# An antibody Fv against an AraC family regulator

The target was an AraC family transcriptional regulator from Bacillota, possibly a single domain of it.

Target: MDKIYIKIINKTEDYIEENKHRKITLEDVANNINLSPYHFHRLFTKYSKETLNQFVTRMKMERSAMFLVVNKDITITEIAYKYGYTSSSSYNKAFKKYYGVSPTEYRKARMEKL

Starting Fv: VH: EVQLQQSGPELVKPGASVKMSCKASGYTFTRYEMHWVKQKPGQGLEWIGYIFPENGNTKYNEKFKGKATLTSDKSSSTAYMELSSLTSEDSAVYYCARGIPFDYWGQGTLVTVSA VL: DIVMTQSPATLSVTPGDRVSLSCRASQSISKVLHWYRQKSHESPRLLIKYASTLESGIPSRFSGSGSGSDFTLSINSVEPEDVGVYYCQNNLLLPLTFGSGTKLEIK

A model of the two together, with the target as the first chain:
Amino acid sequence: MDKIYIKIINKTEDYIEENKHRKITLEDVANNINLSPYHFHRLFTKYSKETLNQFVTRMKMERSAMFLVVNKDITITEIAYKYGYTSSSSYNKAFKKYYGVSPTEYRKARMEKL
Amino acid sequence: EVQLQQSGPELVKPGASVKMSCKASGYTFTRYEMHWVKQKPGQGLEWIGYIFPENGNTKYNEKFKGKATLTSDKSSSTAYMELSSLTSEDSAVYYCARGIPFDYWGQGTLVTVSA
Amino acid sequence: DIVMTQSPATLSVTPGDRVSLSCRASQSISKVLHWYRQKSHESPRLLIKYASTLESGIPSRFSGSGSGSDFTLSINSVEPEDVGVYYCQNNLLLPLTFGSGTKLEIK
């Protein structure tokens, strides 16, 4: 594994988490880590099987899933907006496509039971 | 780079307690669950539970309630697990792992319980 | 608790072989299933997440498929470095559970 790629991925993940409420572009990410958009794209596509947009979507799905489990009181609508979705419907659709279950079903499944 | 550095091996007597650590670096410690996994020699993996460092919330596998206690210290980016009332059944390697999924694992802490 | 059943327990192969490892959950866990490899004296390493998504840095010869209760990890051309124990993990329902493992070894 190329250590430079791992470092770039970690910085990209931090940037996405800090900016998850808005649209994230290749230029935004590249500029944040002091790479040209062309250089960033070349390195990213060399080591990743997914596009930046797919990566951002996956990150939002993974992070929001963790967040909704550990924060029992947040509504699905609130978390959808927190992660930059324009409606709970669009968030639900993306979440279900990624996980095969709705956000509500996911939260219930991860709750501890007697 | 993400790293989970666990404390060294422990040789302890039955009935004692042990507290091990998992120091995280290379990411924002409070944004991820920290999970703990047991592996007895030559055997499979068993999930113990997790802590979410931001708020200290924990969940435990029922089998480990009363046996394991999970804590964390945000200022040092370190998660801890204490095992109490040790028996030979507790002899194992114990891993910390960043969730979810478990994309980064510590190197493991070997606990040996011997009379 | 969700029981994760892996088969075979041991798989002896020749480099270049295509192999498939089976994992069955005792009830549906949708796509929330991960695969790990543990080499001798090492920590487990994530290979495949959510049944079919390859973890960054894992060689493309690895792939995953399945949903619900039946899952498969495939290696399309085994290399000597692939030796180790492969575990599937239920990550939907608490308690989180691992399969008993499939040991992959070279003849």

HC and LC mark the binder's heavy and light chains, each numbered sequentially; residues without either label belong to the target. All structures and binding effects here were computed, and none has been tested experimentally.

The site was largely helical. At the start, the HC covered Arg63, Met66 and Val70, while the LC lay against Tyr98, Tyr99, Gly100, Tyr106 and Ala109. Both chains reached Arg110.

## CDR-L3 and the HC loops around Arg110

LC leucine 92 to glutamine with LC leucine 93 to methionine was evaluated, and the predicted effect on binding was strongly unfavorable. LC Leu92 had rested on Tyr106 and Ala109, and LC Leu93 on Ala109. The variant could not be placed reliably. A polar amide may suit this nonpolar patch poorly, though neither mutation was isolated.

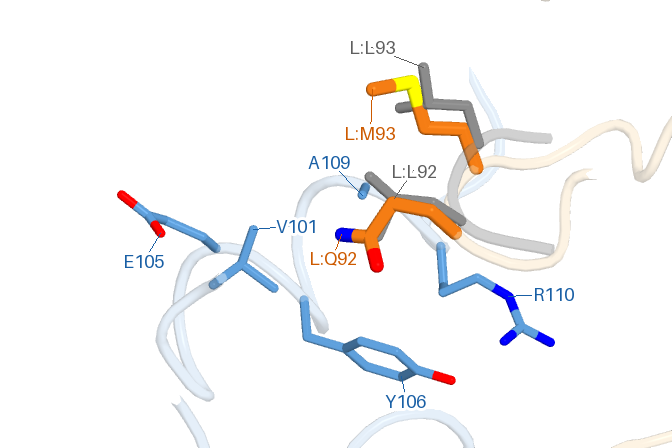
LC leucine 92 to glutamine and leucine 93 to methionine, overlaid on the earlier pose near Tyr106 and Ala109, with old side chains gray, new ones orange and target residues blue. Only one of the repeated predictions is pictured each time, with dashes for its possible hydrogen bonds; some don't hold up in repeat predictions, and the text doesn't count them.

Following HC glycine 99 to proline and LC leucine 94 to phenylalanine, the complex showed impaired predicted binding. The glycine had grazed Met66, and the leucine had lain against Arg110. No dependable pose emerged. Proline restricts the backbone and phenylalanine needs more room, so either could have disturbed the fit.

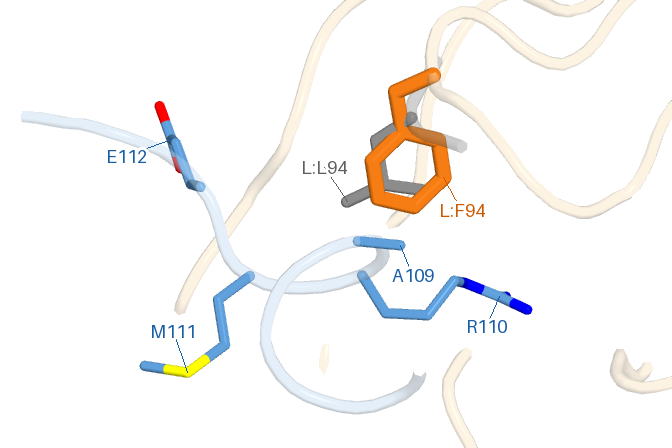
LC leucine 94 to phenylalanine beside Ala109, Arg110, Met111 and Glu112.

HC glutamate 33 to glutamine was predicted to render the binder less potent at binding the target. The glutamate had contacted Met66 and Val70 and formed a salt bridge with Arg110; with glutamine, the pose became uncertain. Since glutamine keeps the shape but drops the charge, the charge probably mattered.

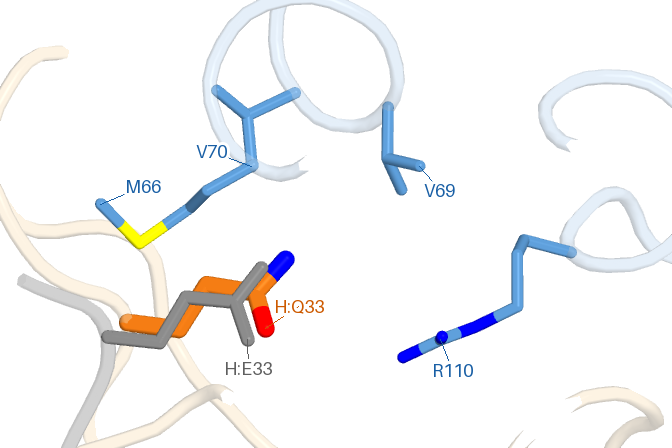
HC glutamate 33 to glutamine near Met66, Val70 and Arg110.

The bottom line on HC isoleucine 100 to asparagine with LC leucine 96 to asparagine was improved predicted binding. Both old side chains had only brushed Arg110. HC Asn100 still touched it and Met66 lightly, while LC Asn96 gained a hydrogen bond to Arg110. Amides plausibly suit a charged neighbor better than hydrocarbons do, although the credit could not be divided. Both mutations entered the running best.

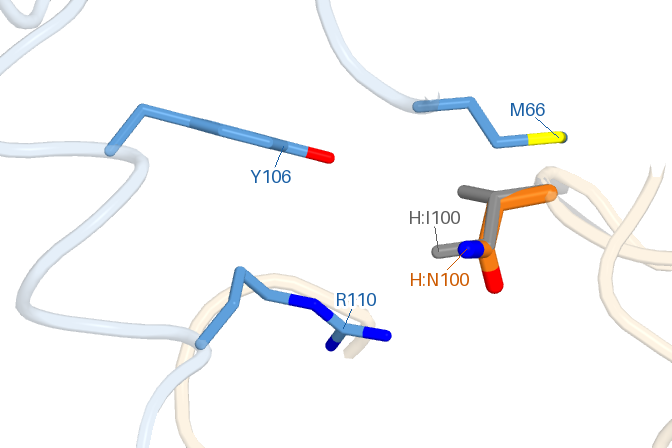
HC isoleucine 100 to asparagine near Met66, Tyr106 and Arg110.

## CDR-H1 and neighboring loops

The variant with HC glycine 26 to arginine and HC arginine 31 to histidine honestly looked like a wash in the predictions. HC position 26 had no lasting target contact either way, and HC position 31 traded contact with Glu17 for a light touch on Met66. Elsewhere, LC Leu54 reached target Lys49, and HC Asn57 lost its hydrogen bond to the Val70 backbone. The running best stood.

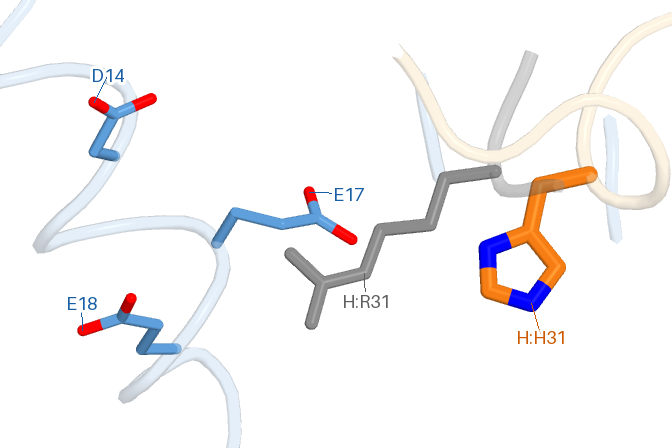
HC arginine 31 to histidine near Asp14, Glu17 and Glu18.

The next change was HC glutamate 33 to lysine with LC valine 32 to isoleucine, and the predicted hold on the target was far looser. The glutamate had lain against Met66 and the valine against Tyr99; the variant had no trustworthy placement. A positive charge near Arg110 was a likely liability, though the larger isoleucine may have contributed.

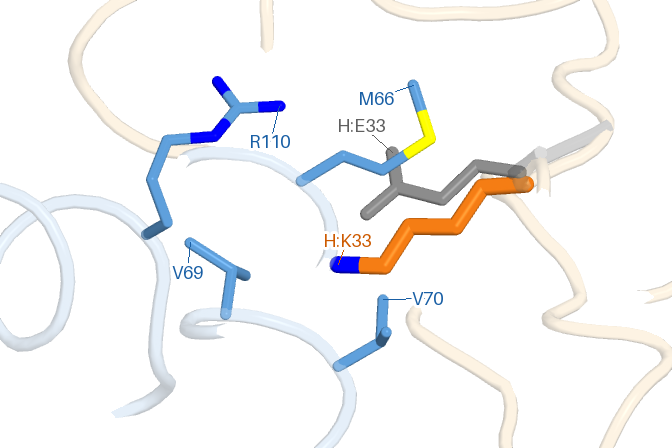
HC glutamate 33 to lysine, overlaid on the earlier pose near Met66, Val70 and Arg110.

HC asparagine 100 to serine with LC leucine 93 to alanine was evaluated, and the computed call was neutral. Serine kept the light contacts with Met66 and Arg110, and alanine still met Ala109, suggesting that both positions tolerate smaller residues. LC Asn96 lost its bond to Arg110, perhaps offset as HC Tyr50 reached Val70 and HC Lys59 and HC Tyr60 reached Glu112. Neither mutation was kept.

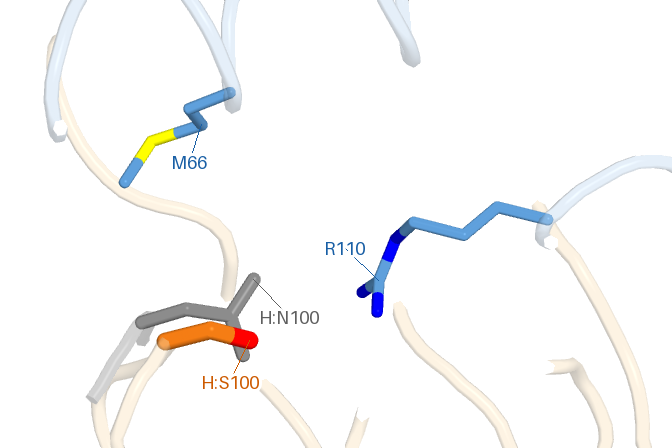
HC asparagine 100 to serine beside Met66 and Arg110.

Following HC tyrosine 32 to glutamate and HC glutamate 33 to tryptophan, modeled binding was severely impaired. The tyrosine had leaned on Arg63 and hydrogen-bonded to it, while the glutamate had contacted Met66. No convincing pose remained. Removing one ring and forcing in a larger one next door may have spoiled the fit, and HC position 33 had again lost its acid.

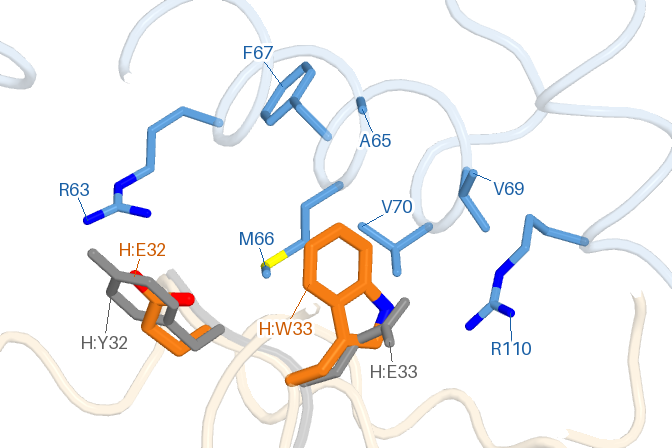
HC tyrosine 32 to glutamate and glutamate 33 to tryptophan, overlaid on the earlier pose near Arg63, Met66 and Arg110.

## CDR-H2 at Val70

HC asparagine 57 to aspartate was predicted to make the binder bind more potently than the running best. Aspartate, lacking the amide donor, gave up the hydrogen bond to the Val70 backbone and only skimmed that residue. HC Lys59 gained contact with Glu112, and the HC Tyr60 backbone hydrogen-bonded to it. Those contacts had also appeared in a neutral variant, so they did not fully explain the gain. The aspartate was carried forward.

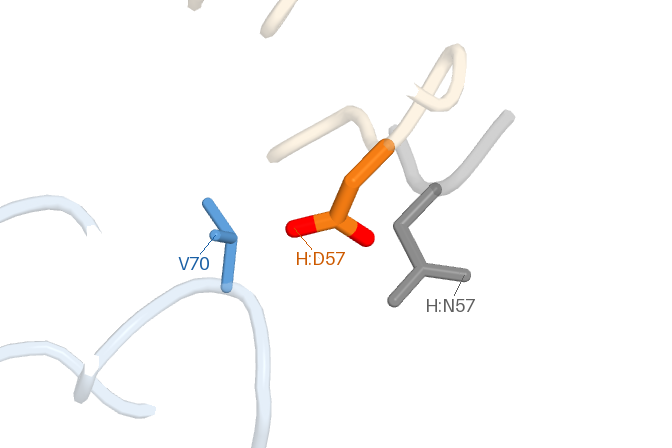
HC asparagine 57 to aspartate beside Val70.

## CDR-L3 along Ala109 and Arg110

For LC leucine 94 to tyrosine, the bottom line was much poorer predicted binding. The leucine had packed against Arg110 while its backbone hydrogen-bonded to that of Ala109. With tyrosine, the binder found no reliable position. Together with the earlier phenylalanine variant, this suggested that an aromatic ring fits badly where the two backbones meet.

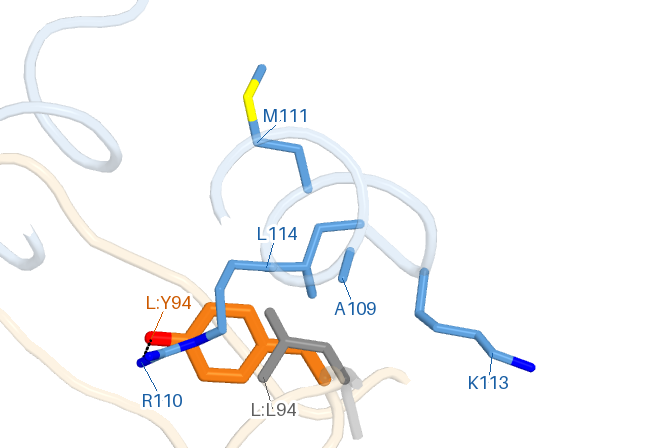
LC leucine 94 to tyrosine near Ala109, Arg110, Lys113 and Leu114.

The variant with LC leucine 92 to glutamine and LC leucine 94 to phenylalanine looked, in the model, like a large step backward. It replaced the leucines that had covered Tyr106, Ala109 and Arg110, and its pose was unresolved. Each mutation had already appeared in an unfavorable pair, consistent with a preference for aliphatic side chains here.

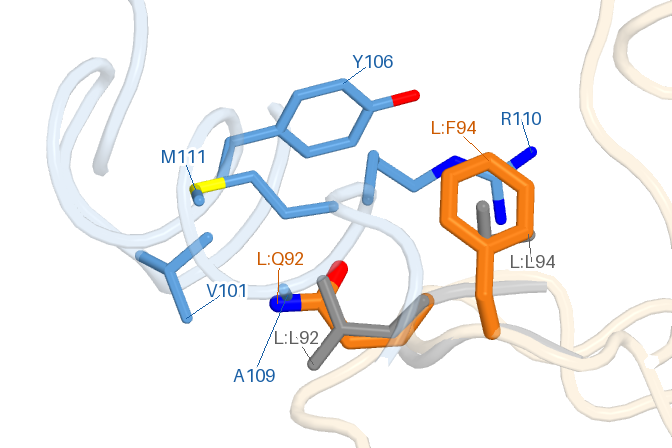
LC leucine 92 to glutamine and leucine 94 to phenylalanine, overlaid on the earlier pose near Tyr106, Ala109 and Arg110.

With the change of LC asparagine 91 to glycine, the computed hold was looser. The backbone hydrogen bond to Arg110 survived, and LC Lys49 gained a salt bridge with Glu62. However, LC Tyr50 left Tyr98, and LC Leu94 lost its backbone bond to Ala109. The asparagine side chain may therefore have helped hold the surrounding loops in shape.

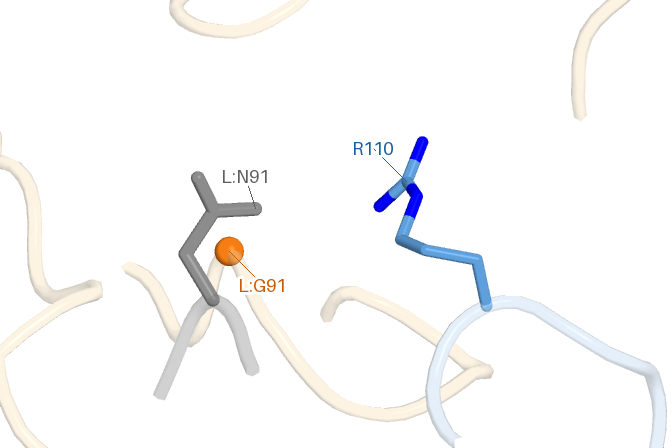
LC asparagine 91 to glycine beside Arg110.

## CDR-L1, CDR-H1 and CDR-H3

HC tyrosine 32 to aspartate with LC serine 30 to valine was evaluated, and the prediction was strongly unfavorable. In this running best, the tyrosine had only loosely contacted Glu13, Met59, Arg63 and Met66, whereas the serine had hydrogen-bonded to the backbone of Tyr99 and Gly100. The variant could not be positioned with confidence. Valine has no hydroxyl for those bonds, though the aspartate may have shared the blame.

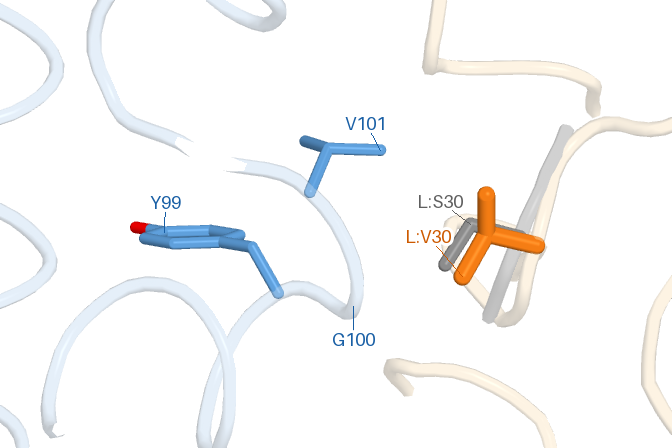
LC serine 30 to valine, overlaid on the earlier pose near Tyr99, Gly100 and Val101.

Following HC glycine 99 to phenylalanine and LC asparagine 91 to glycine, the complex showed greatly impaired predicted binding. The new ring merely grazed Met66, as the old glycine had, and Arg110. LC Gly91 kept the backbone bond to Arg110, but LC Leu94 again lost its bond to Ala109, and LC Lys31 lost its packing on Tyr99. Salt bridges from HC Arg31 to Glu18, HC Glu33 to Arg110 and LC Lys49 to Glu62 did not compensate. Since LC Gly91 alone had cost less, the phenylalanine probably added harm.

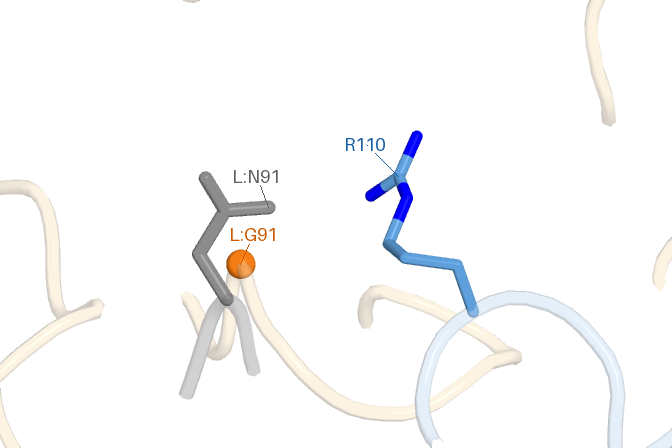
LC asparagine 91 to glycine next to Arg110.

HC asparagine 100 to arginine with LC asparagine 96 to methionine was expected to render the binder far less potent at binding. HC Asn100 had lightly touched Glu62, Met66 and Arg110, and LC Asn96 had hydrogen-bonded to Arg110. No credible pose was found. The pair put a long cation near Arg110 and removed a polar partner, either of which could have hurt.

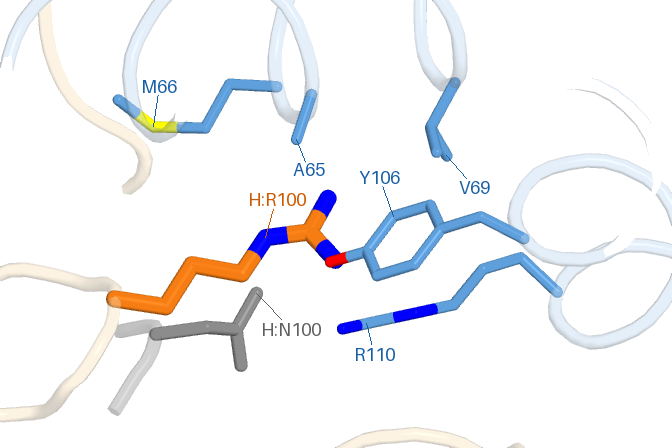
HC asparagine 100 to arginine near Met66, Tyr106 and Arg110.

The bottom line on LC serine 30 to arginine was much poorer modeled binding. Serine had nestled against Gly100, bonding to its backbone and that of Tyr99; with arginine, the placement was uncertain. Arginine can donate hydrogen bonds but is far longer. Taken with the valine variant, this suggested a need for a side chain both small and polar.

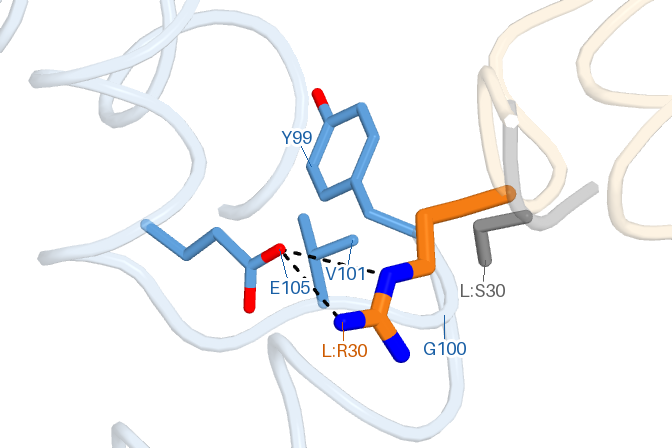
LC serine 30 to arginine near Tyr99, Gly100, Val101 and Glu105.

The variant with HC methionine 34 to isoleucine and HC proline 101 to asparagine looked like an improvement in the predictions. HC position 34 had no persistent target contact before or after. The proline had only brushed Glu62, whereas asparagine hydrogen-bonded to it. HC Asn100 also gained a hydrogen bond to Tyr106, HC Lys65 gained one to the Lys113 backbone, and HC Asp57 settled against Val70. The new donor was a plausible cause, but an indirect effect of isoleucine could not be excluded. Both mutations were kept.

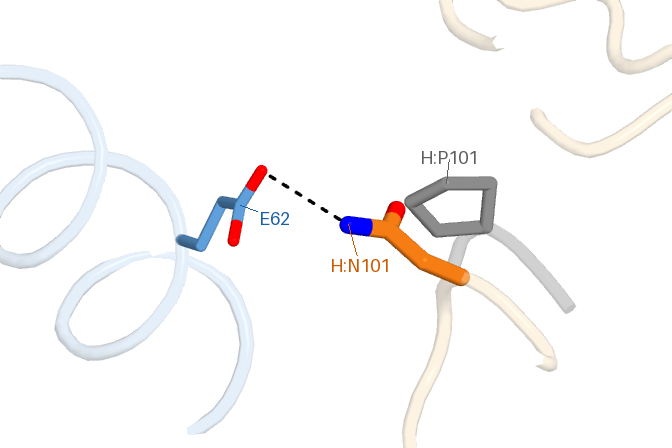
HC proline 101 to asparagine beside Glu62.

## The whole interface

The best design overall carried HC Ile34, HC Asp57, HC Asn100, HC Asn101 and LC Asn96. It was predicted to bind far better than the start, with moderate confidence in the modeled interface.

Final Fv: VH: EVQLQQSGPELVKPGASVKMSCKASGYTFTRYEIHWVKQKPGQGLEWIGYIFPENGDTKYNEKFKGKATLTSDKSSSTAYMELSSLTSEDSAVYYCARGNNFDYWGQGTLVTVSA VL: DIVMTQSPATLSVTPGDRVSLSCRASQSISKVLHWYRQKSHESPRLLIKYASTLESGIPSRFSGSGSGSDFTLSINSVEPEDVGVYYCQNNLLLPNTFGSGTKLEIK

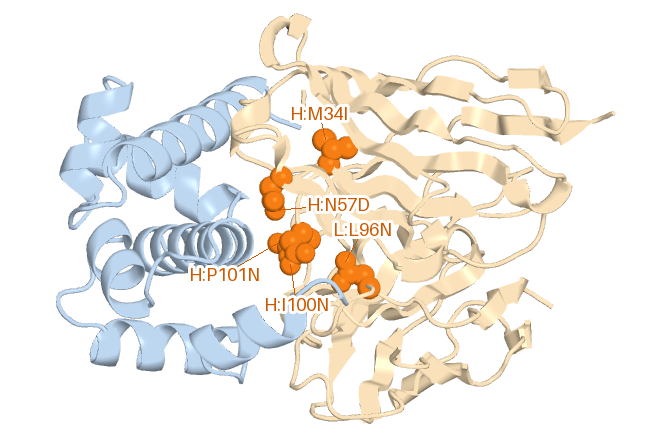
The final complex, with the target pale blue, the binder pale orange and side chains that differ from the start as orange spheres.

The predictions favored small polar residues around Arg110, Tyr106 and Glu62: asparagine at LC 96, HC 100 and HC 101, though these arrived in paired mutations. They favored keeping LC Leu92 and LC Leu94 against Tyr106, Ala109 and Arg110, with LC Asn91 beside them, and LC Ser30 against the backbone of Tyr99 and Gly100. On the Met66 and Val70 side, they favored aspartate at HC 57 and glutamate at HC 33, even though the latter's salt bridge came and went. HC positions 26 and 31 and LC position 93 appeared more forgiving.

The predictions argued against aromatic rings at LC 94, a long side chain at LC 30, glycine at LC 91 and loss of the acid at HC 33. On paired evidence only, they also disfavored positive charges near Arg110, glutamine at LC 92, acids in place of HC Tyr32 and replacement of HC Gly99. Extra salt bridges did not rescue predicted binding when the LC lost its close fit to the target.